Engineer: A methionine sits on a helix of the target, a DUF3343 domain-containing protein from Tissierellia, amid a site that extends onto nearby strands and loops. Our minibinder has 94 residues and meets it mainly through helices 3 and 4.

The target sequence is MEFDCIITFDTMSYVLKFEKVLKQNNIKVQLKPVPREFSSSCGTCGAIYSEDLEKALSICKSEKIRYDEIFQLNK

The starting binder is SREERFKRRMGEVIEDHVAAVAATGERARYKAELRRRVEAVARDFGLSERQIAFILEEVFVFTENPADNPGLSPAFSQFLLRNLLNQLARELNQ

The predicted pose of the binder on its target:
């Protein structure tokens, strides 16, 4: 299954911390270039499964990782 | 340009550090040297102590949390470094 949820961040620091803490919590995540449609954000984003979004955001809150925007790519 | 010179110098510092850690496996050993070189570059470009602290944090997170993507390629690794350097260079315009 392909990742269908993208989370963007203001800095490389936040996206790297995001990847690290999600992996520590056994959540599958992949760093990707932000799609051209969203070129105004940090150039790197985190891709996850939509089913993990609620848990991922909870972890961001507890770890004080500030995210920017969330895009769900469901069709 | 001033921005490109900054990125070139900072990029060299970060790449030298990554290579040293890869060759030895000793991250903590090289951290003081990394800090010193990052500070020196930032000061040469006239950045403030607040800006230096920001840049240090970003560089430390970058070097201490290497991306662990399945299929991470050299091209993607260079993309990540380029994005970091672009972000850091924004401080030149403050």
């Amino acid at each position: 299954m392909e990742f269908d949820c993208i989370i963007t961040f203001d800095t490389m620091s936040y996206v790297l911390k995001f990847e690290k803490v999600l992996k520590q919590n056994n959540i599958k995540v992949q760093l990707k270039p932000v799609p051209r449609e969203f070129s105004s954000s940090c150039g790197t984003c985190g891709a996850i499964y939509s089913e993990d979004l609620e848990k991922a955001l909870s972890i961001c809150k507890s770890e004080k990782i500030r995210y920017d925007e969330i895009f769900q790519l469901n069709k | 340009s001033r921005e490109e010179r900054f990125k070139r110098r900072m990029g060299e510092v970060i790449e030298d550090h990554v290579a040293a850690v890869a060759a030895t496996g000793e991250r903590a050993r090289y951290k003081a040297e990394l800090r010193r070189r990052v500070e020196a570059v930032a000061r040469d470009f006239g950045l403030s102590e607040r800006q230096i602290a920001f840049i240090l944090e970003e560089v430390f997170v970058f070097t201490e949390n290497p991306a662990d993507n399945p299929g991470l390629s050299p091209a993607f690794s260079q993309f990540l470094l380029r994005n970091l350097l672009n972000q850091l260079a924004r401080e030149l315009n403050q």

Analyst: That methionine is the target's Met12. Every structure and outcome here comes from a prediction model, with no binding measured.

Engineer: Binder Phe76, in helix 4, packs against target Leu31, Lys32 and Pro33. Does F76W damage binding?

Analyst: It does; predicted binding suffers, and the model cannot place the binder confidently. Tryptophan keeps the aromatic character, but its larger ring may fit this strand poorly.

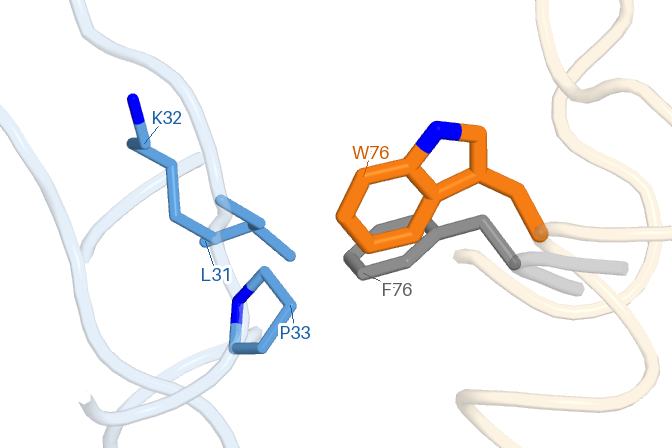
F76W beside target Leu31, Lys32 and Pro33, with the old side chain gray, the new one orange and target residues blue. In every panel, a dashed line is a polar contact in that particular model; some don't hold up in repeat predictions, and the text doesn't count them.

Engineer: Binder Gln87, also in helix 4, touches target Thr11 and hydrogen-bonds to the Met12 backbone. If we make Q87H, do we lose affinity?

Analyst: Yes, predicted affinity falls, and the docking becomes uncertain. A shorter, stiffer histidine probably cannot reach the backbone as glutamine's amide does.

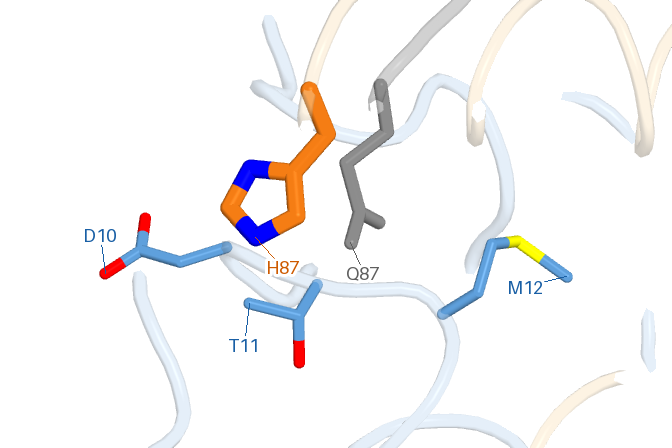
Q87H near target Asp10, Thr11 and Met12.

Engineer: Back at Phe76 and its contacts with target Leu31, Lys32 and Pro33, does F76E favour or disfavour binding?

Analyst: It disfavours binding in the model, leaving no reliable complex. Even with Lys32 nearby, a carboxylate seems a poor substitute for a ring lying on nonpolar atoms.

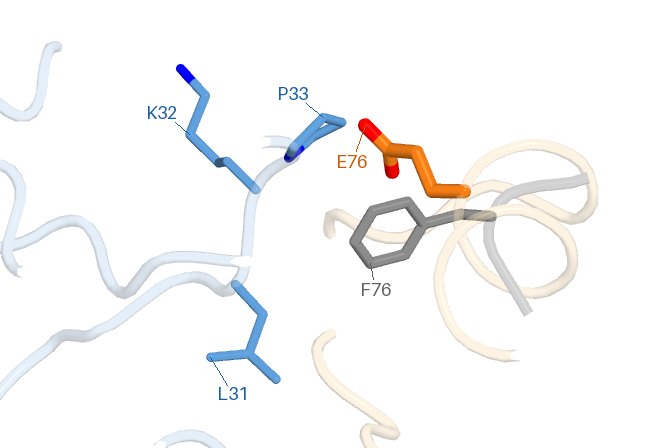
F76E with target Leu31, Lys32 and Pro33.

Engineer: Take A42L with F76M. Binder Ala42, in helix 2, has no steady target contact, while Phe76 covers that same strand. Where does this variant land relative to the parent sequence?

Analyst: Below it in predicted binding, with no settled placement. Flexible methionine may pack less well than a flat ring, though the leucine could also be responsible.

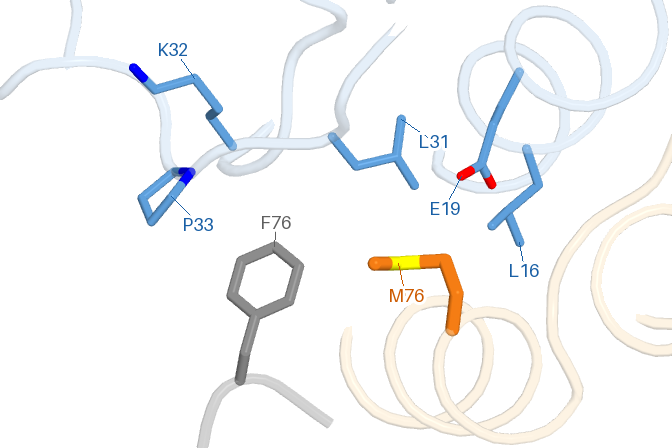
F76M overlaid on the parent's pose, near target Leu16, Glu19, Leu31, Lys32 and Pro33.

Engineer: Binder Thr24, in helix 1, has no regular partner on the target. Is T24S a stronger binder, a weaker one, or no change?

Analyst: A stronger binder, as computed, so this becomes the parent sequence. Ser24 makes no steady contact either, and binder Phe79 stops packing on target Gly43. The contacts don't explain the gain.

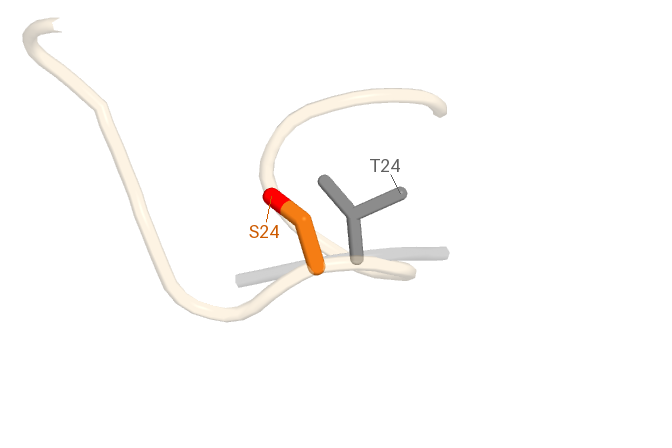
T24S, with no target residue close enough to draw.

Engineer: Binder Pro74, in helix 4, also lacks a steady contact. Assess whether P74A damages binding.

Analyst: It does; modelled binding suffers badly, and the binder has no dependable position. Proline restricts the backbone and may help set up the helix carrying Phe76, but that is an inference.

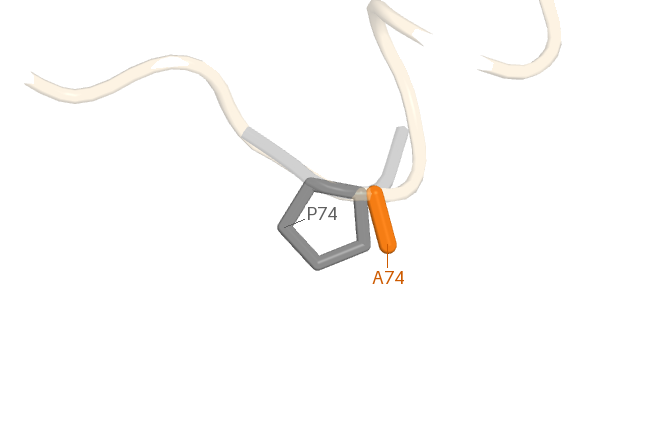
P74A, with no target residue in drawing range.

Engineer: In binder helix 3, Glu57 forms a salt bridge with target Lys17. Glu58 packs on target Ser13 and hydrogen-bonds to its side chain and backbone. Do we lose affinity with E57S and E58P together?

Analyst: Yes, expected affinity falls sharply, and no convincing complex emerges. Both carboxylates go, and proline may distort the helix. Their separate costs can't be read from this variant.

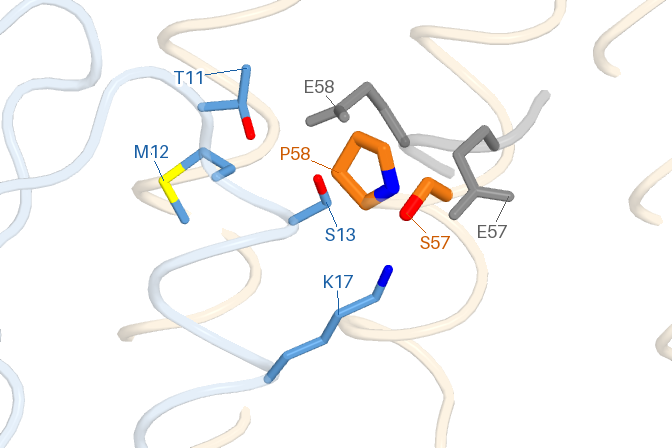
E57S and E58P overlaid on the parent's pose, near target Thr11, Met12, Ser13 and Lys17.

Engineer: Binder Thr63 is in helix 3 too, without a steady target contact. Does T63F favour or disfavour binding?

Analyst: It strongly disfavours predicted binding, leaving the arrangement unresolved. No lost contact accounts for that, though a bulky ring might crowd the binder's own helices.

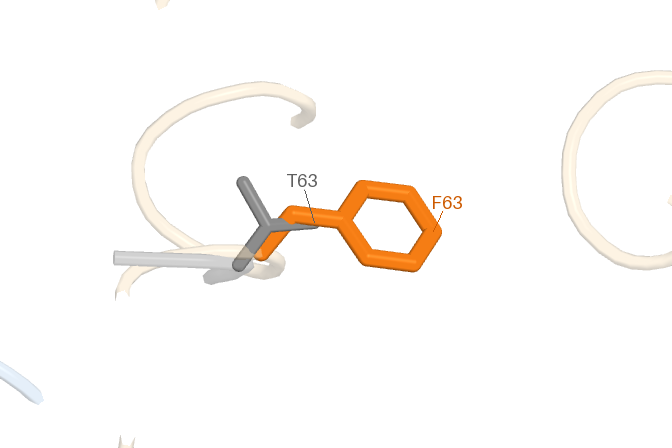
T63F, with no target residue near enough to show.

Engineer: Binder Arg90, late in helix 4, hydrogen-bonds to the backbone of target Ser41. Where does R90Y land against the parent sequence?

Analyst: Below it, by prediction. Tyr90 makes no lasting contact with the target. Arginine's long, flexible hydrogen-bond donor probably reaches that loop more easily than a rigid phenol.

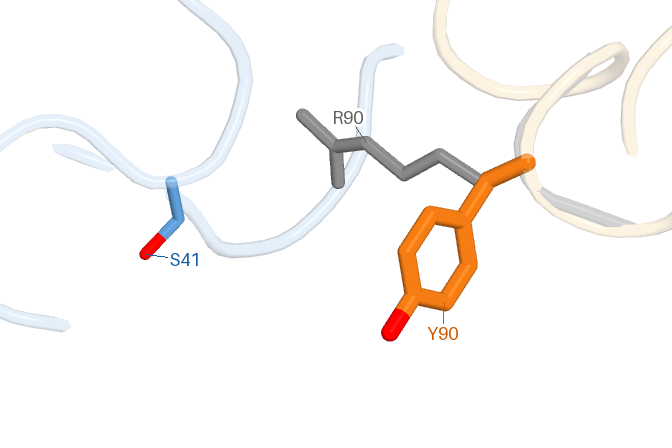
R90Y beside target Ser41.

Engineer: Binder Phe62, in helix 3, rests on target Leu16, and Phe76 on Leu31, Lys32 and Pro33. Sort F62W plus F76I into stronger, weaker or unchanged.

Analyst: Much weaker in the model, with no trustworthy docking. Both replacements are hydrophobic, so shape may be the trouble, with one ring enlarged and the other exchanged for a branched chain. Either could be responsible.

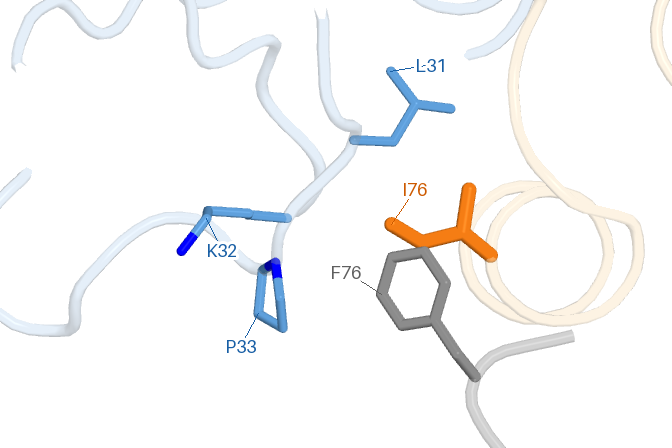
F76I overlaid on the parent's pose, by target Leu31, Lys32 and Pro33.

Engineer: G11A changes a binder glycine in helix 1 with no steady target contact, and F76Q replaces the ring on the target's Leu31 strand. Does the pair damage binding?

Analyst: It does; computed binding suffers severely, and the binder's placement is unclear. Polar glutamine likely gives up nonpolar packing, although the alanine's share is unknown.

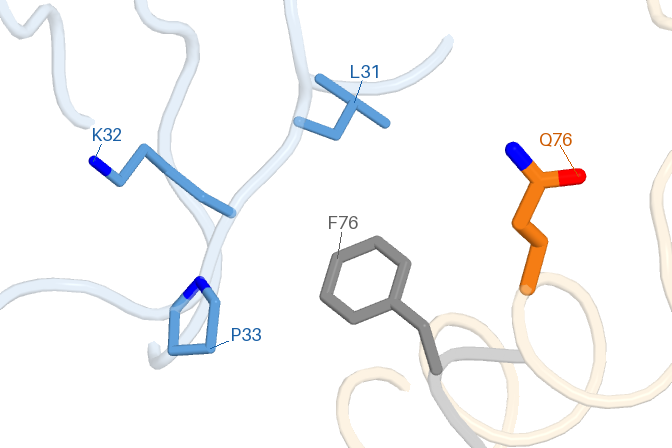
F76Q with target Leu31, Lys32 and Pro33.

Engineer: Binder Glu58 has its packing and hydrogen bonds at target Ser13. If we make E58R alone, do we lose affinity?

Analyst: Yes, predicted affinity drops steeply, with no credible bound structure. Ser13 lies near the start of a target helix, where free backbone NH groups suit a carboxylate. Arginine donates hydrogen bonds, so it presumably cannot fill that accepting role.

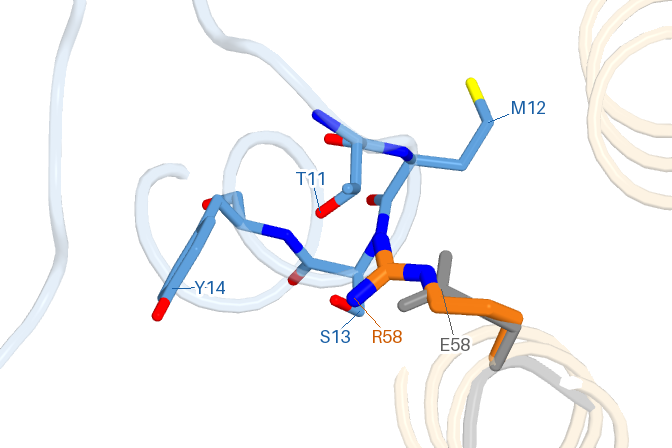
E58R overlaid on the parent's pose, near target Thr11, Met12, Ser13 and Tyr14.

Engineer: F76L puts leucine where the binder's phenylalanine meets target Leu31, Lys32 and Pro33. Does that favour or disfavour binding?

Analyst: It heavily disfavours modelled binding, and the complex is poorly defined. Together with the tryptophan and glutamate variants, this suggests that the position needs phenylalanine's size and flat face, beyond simple hydrophobicity.

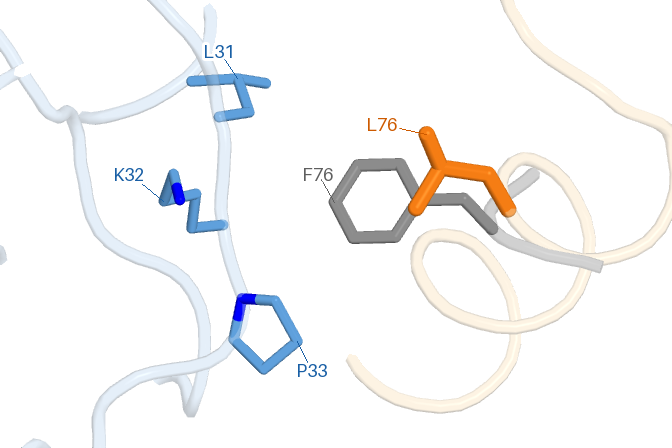
F76L overlaid on the parent's pose, against target Leu31, Lys32 and Pro33.

Engineer: Binder Asn69, in a loop, hydrogen-bonds to target Glu19 and touches Gln30, while Glu58 holds target Ser13. Where does E58W with N69S land?

Analyst: Far below the parent sequence in the predictions, without a secure position on the target. As with arginine and proline, position 58 loses its acceptor, a plausible cause. The shorter serine may contribute as well.

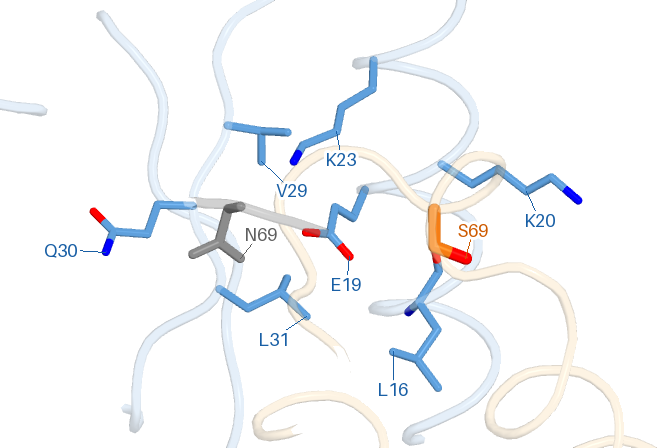
N69S overlaid on the parent's pose, near target Glu19, Lys20, Lys23, Gln30 and Leu31.

Engineer: Binder Phe62 packs on target Leu16. Is F62H stronger, weaker or unchanged?

Analyst: A far weaker binder is expected, and the model settles on no clear pose. Histidine is smaller and more polar, so it probably covers the leucine poorly.

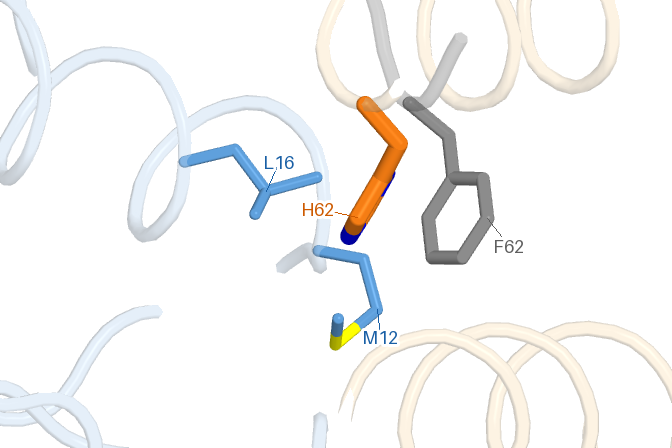
F62H beside target Met12 and Leu16.

Engineer: Binder Asn65, in helix 3, packs on target Lys20 and hydrogen-bonds to it. Does N65H damage binding?

Analyst: It doesn't; predicted binding improves greatly, and this variant becomes the parent sequence. His65 instead packs on target Leu16 and hydrogen-bonds to Glu19. Imidazole offers both a flat face and an NH donor, which likely suits this border between nonpolar and charged surface.

Elsewhere, binder Phe54 gains packing on target Thr11, Val61 gains it on Leu16, and Glu58 adds a hydrogen bond to the Met12 backbone. Binder Asp68 loses its backbone hydrogen bonds to target Glu19 and Lys23, and Asn69 leaves Gln30. Helix 3 may therefore sit more snugly at the expense of the contacts around the following loop.

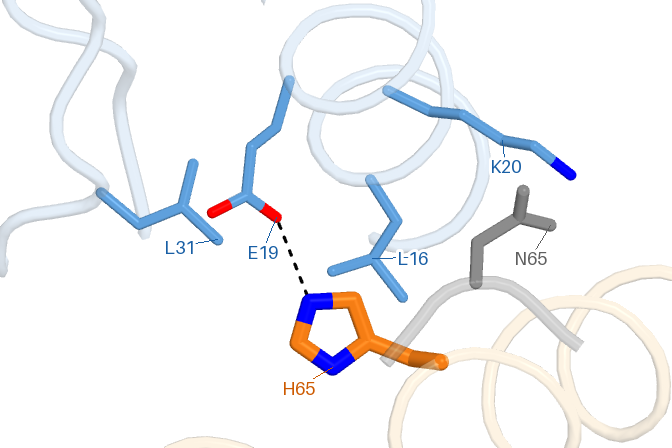
N65H among target Leu16, Glu19, Lys20 and Leu31.

Engineer: Neither binder Pro66, in helix 3, nor Arg82, in helix 4, steadily touches the target. If we make P66A and R82N, do we lose affinity?

Analyst: No, the model has us gaining it, and both mutations are kept. Neither new residue makes a steady contact, and binder Asn69 loses a hydrogen bond to target Lys23. Alanine might relax the helix, but the contacts offer no explanation, and neither mutation can be credited alone.

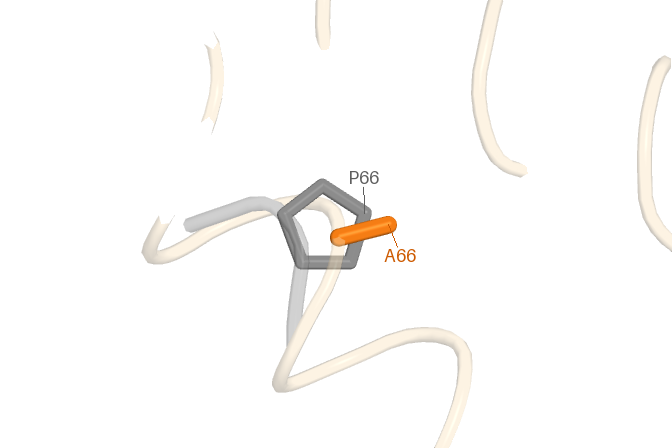
P66A, with no target residue close enough to appear.

Engineer: Which design is best overall?

Analyst: This last variant, carrying T24S, N65H, P66A and R82N. Its predicted binding is far better than the starting design's, and its interface is modelled confidently.

Its sequence is SREERFKRRMGEVIEDHVAAVAASGERARYKAELRRRVEAVARDFGLSERQIAFILEEVFVFTEHAADNPGLSPAFSQFLLNNLLNQLARELNQ

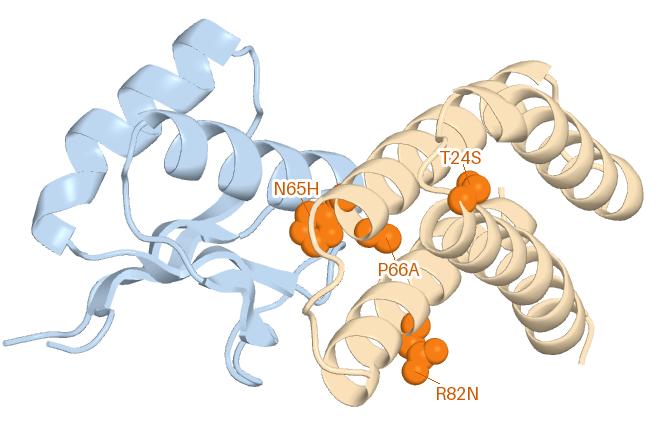
The final complex, with the target pale blue, the binder pale orange and side chains that differ from the start as orange spheres.

Engineer: What does this target want from a binder?

Analyst: The predictions favour nonpolar packing bordered by well-placed polar groups. Binder Phe62 and Leu84 cover target Met12, while Val61, Phe62 and His65 gather on Leu16. Phe76 and Leu80 meet target Leu31, and Phe79 lies on Lys32, Pro33 and Thr44. Phenylalanine is preferred over every replacement tried at 62 and 76.

Around that core, the model favours a carboxylate at binder position 58 for the backbone of target Met12 and Ser13, histidine at 65 for Glu19, glutamine at 87 for the Met12 backbone, and arginine at 90 for Ser41. Binder Glu57 pairs with target Lys17, Asn83 hydrogen-bonds to Thr44, and Phe54 touches Thr11, though none is tested alone.

The predictions argue against reshaping the rings at 62 and 76, reversing the charge at 58, or putting rings at 87 and 90. They also favour keeping Pro74 and avoiding phenylalanine at 63, although neither position steadily touches the target.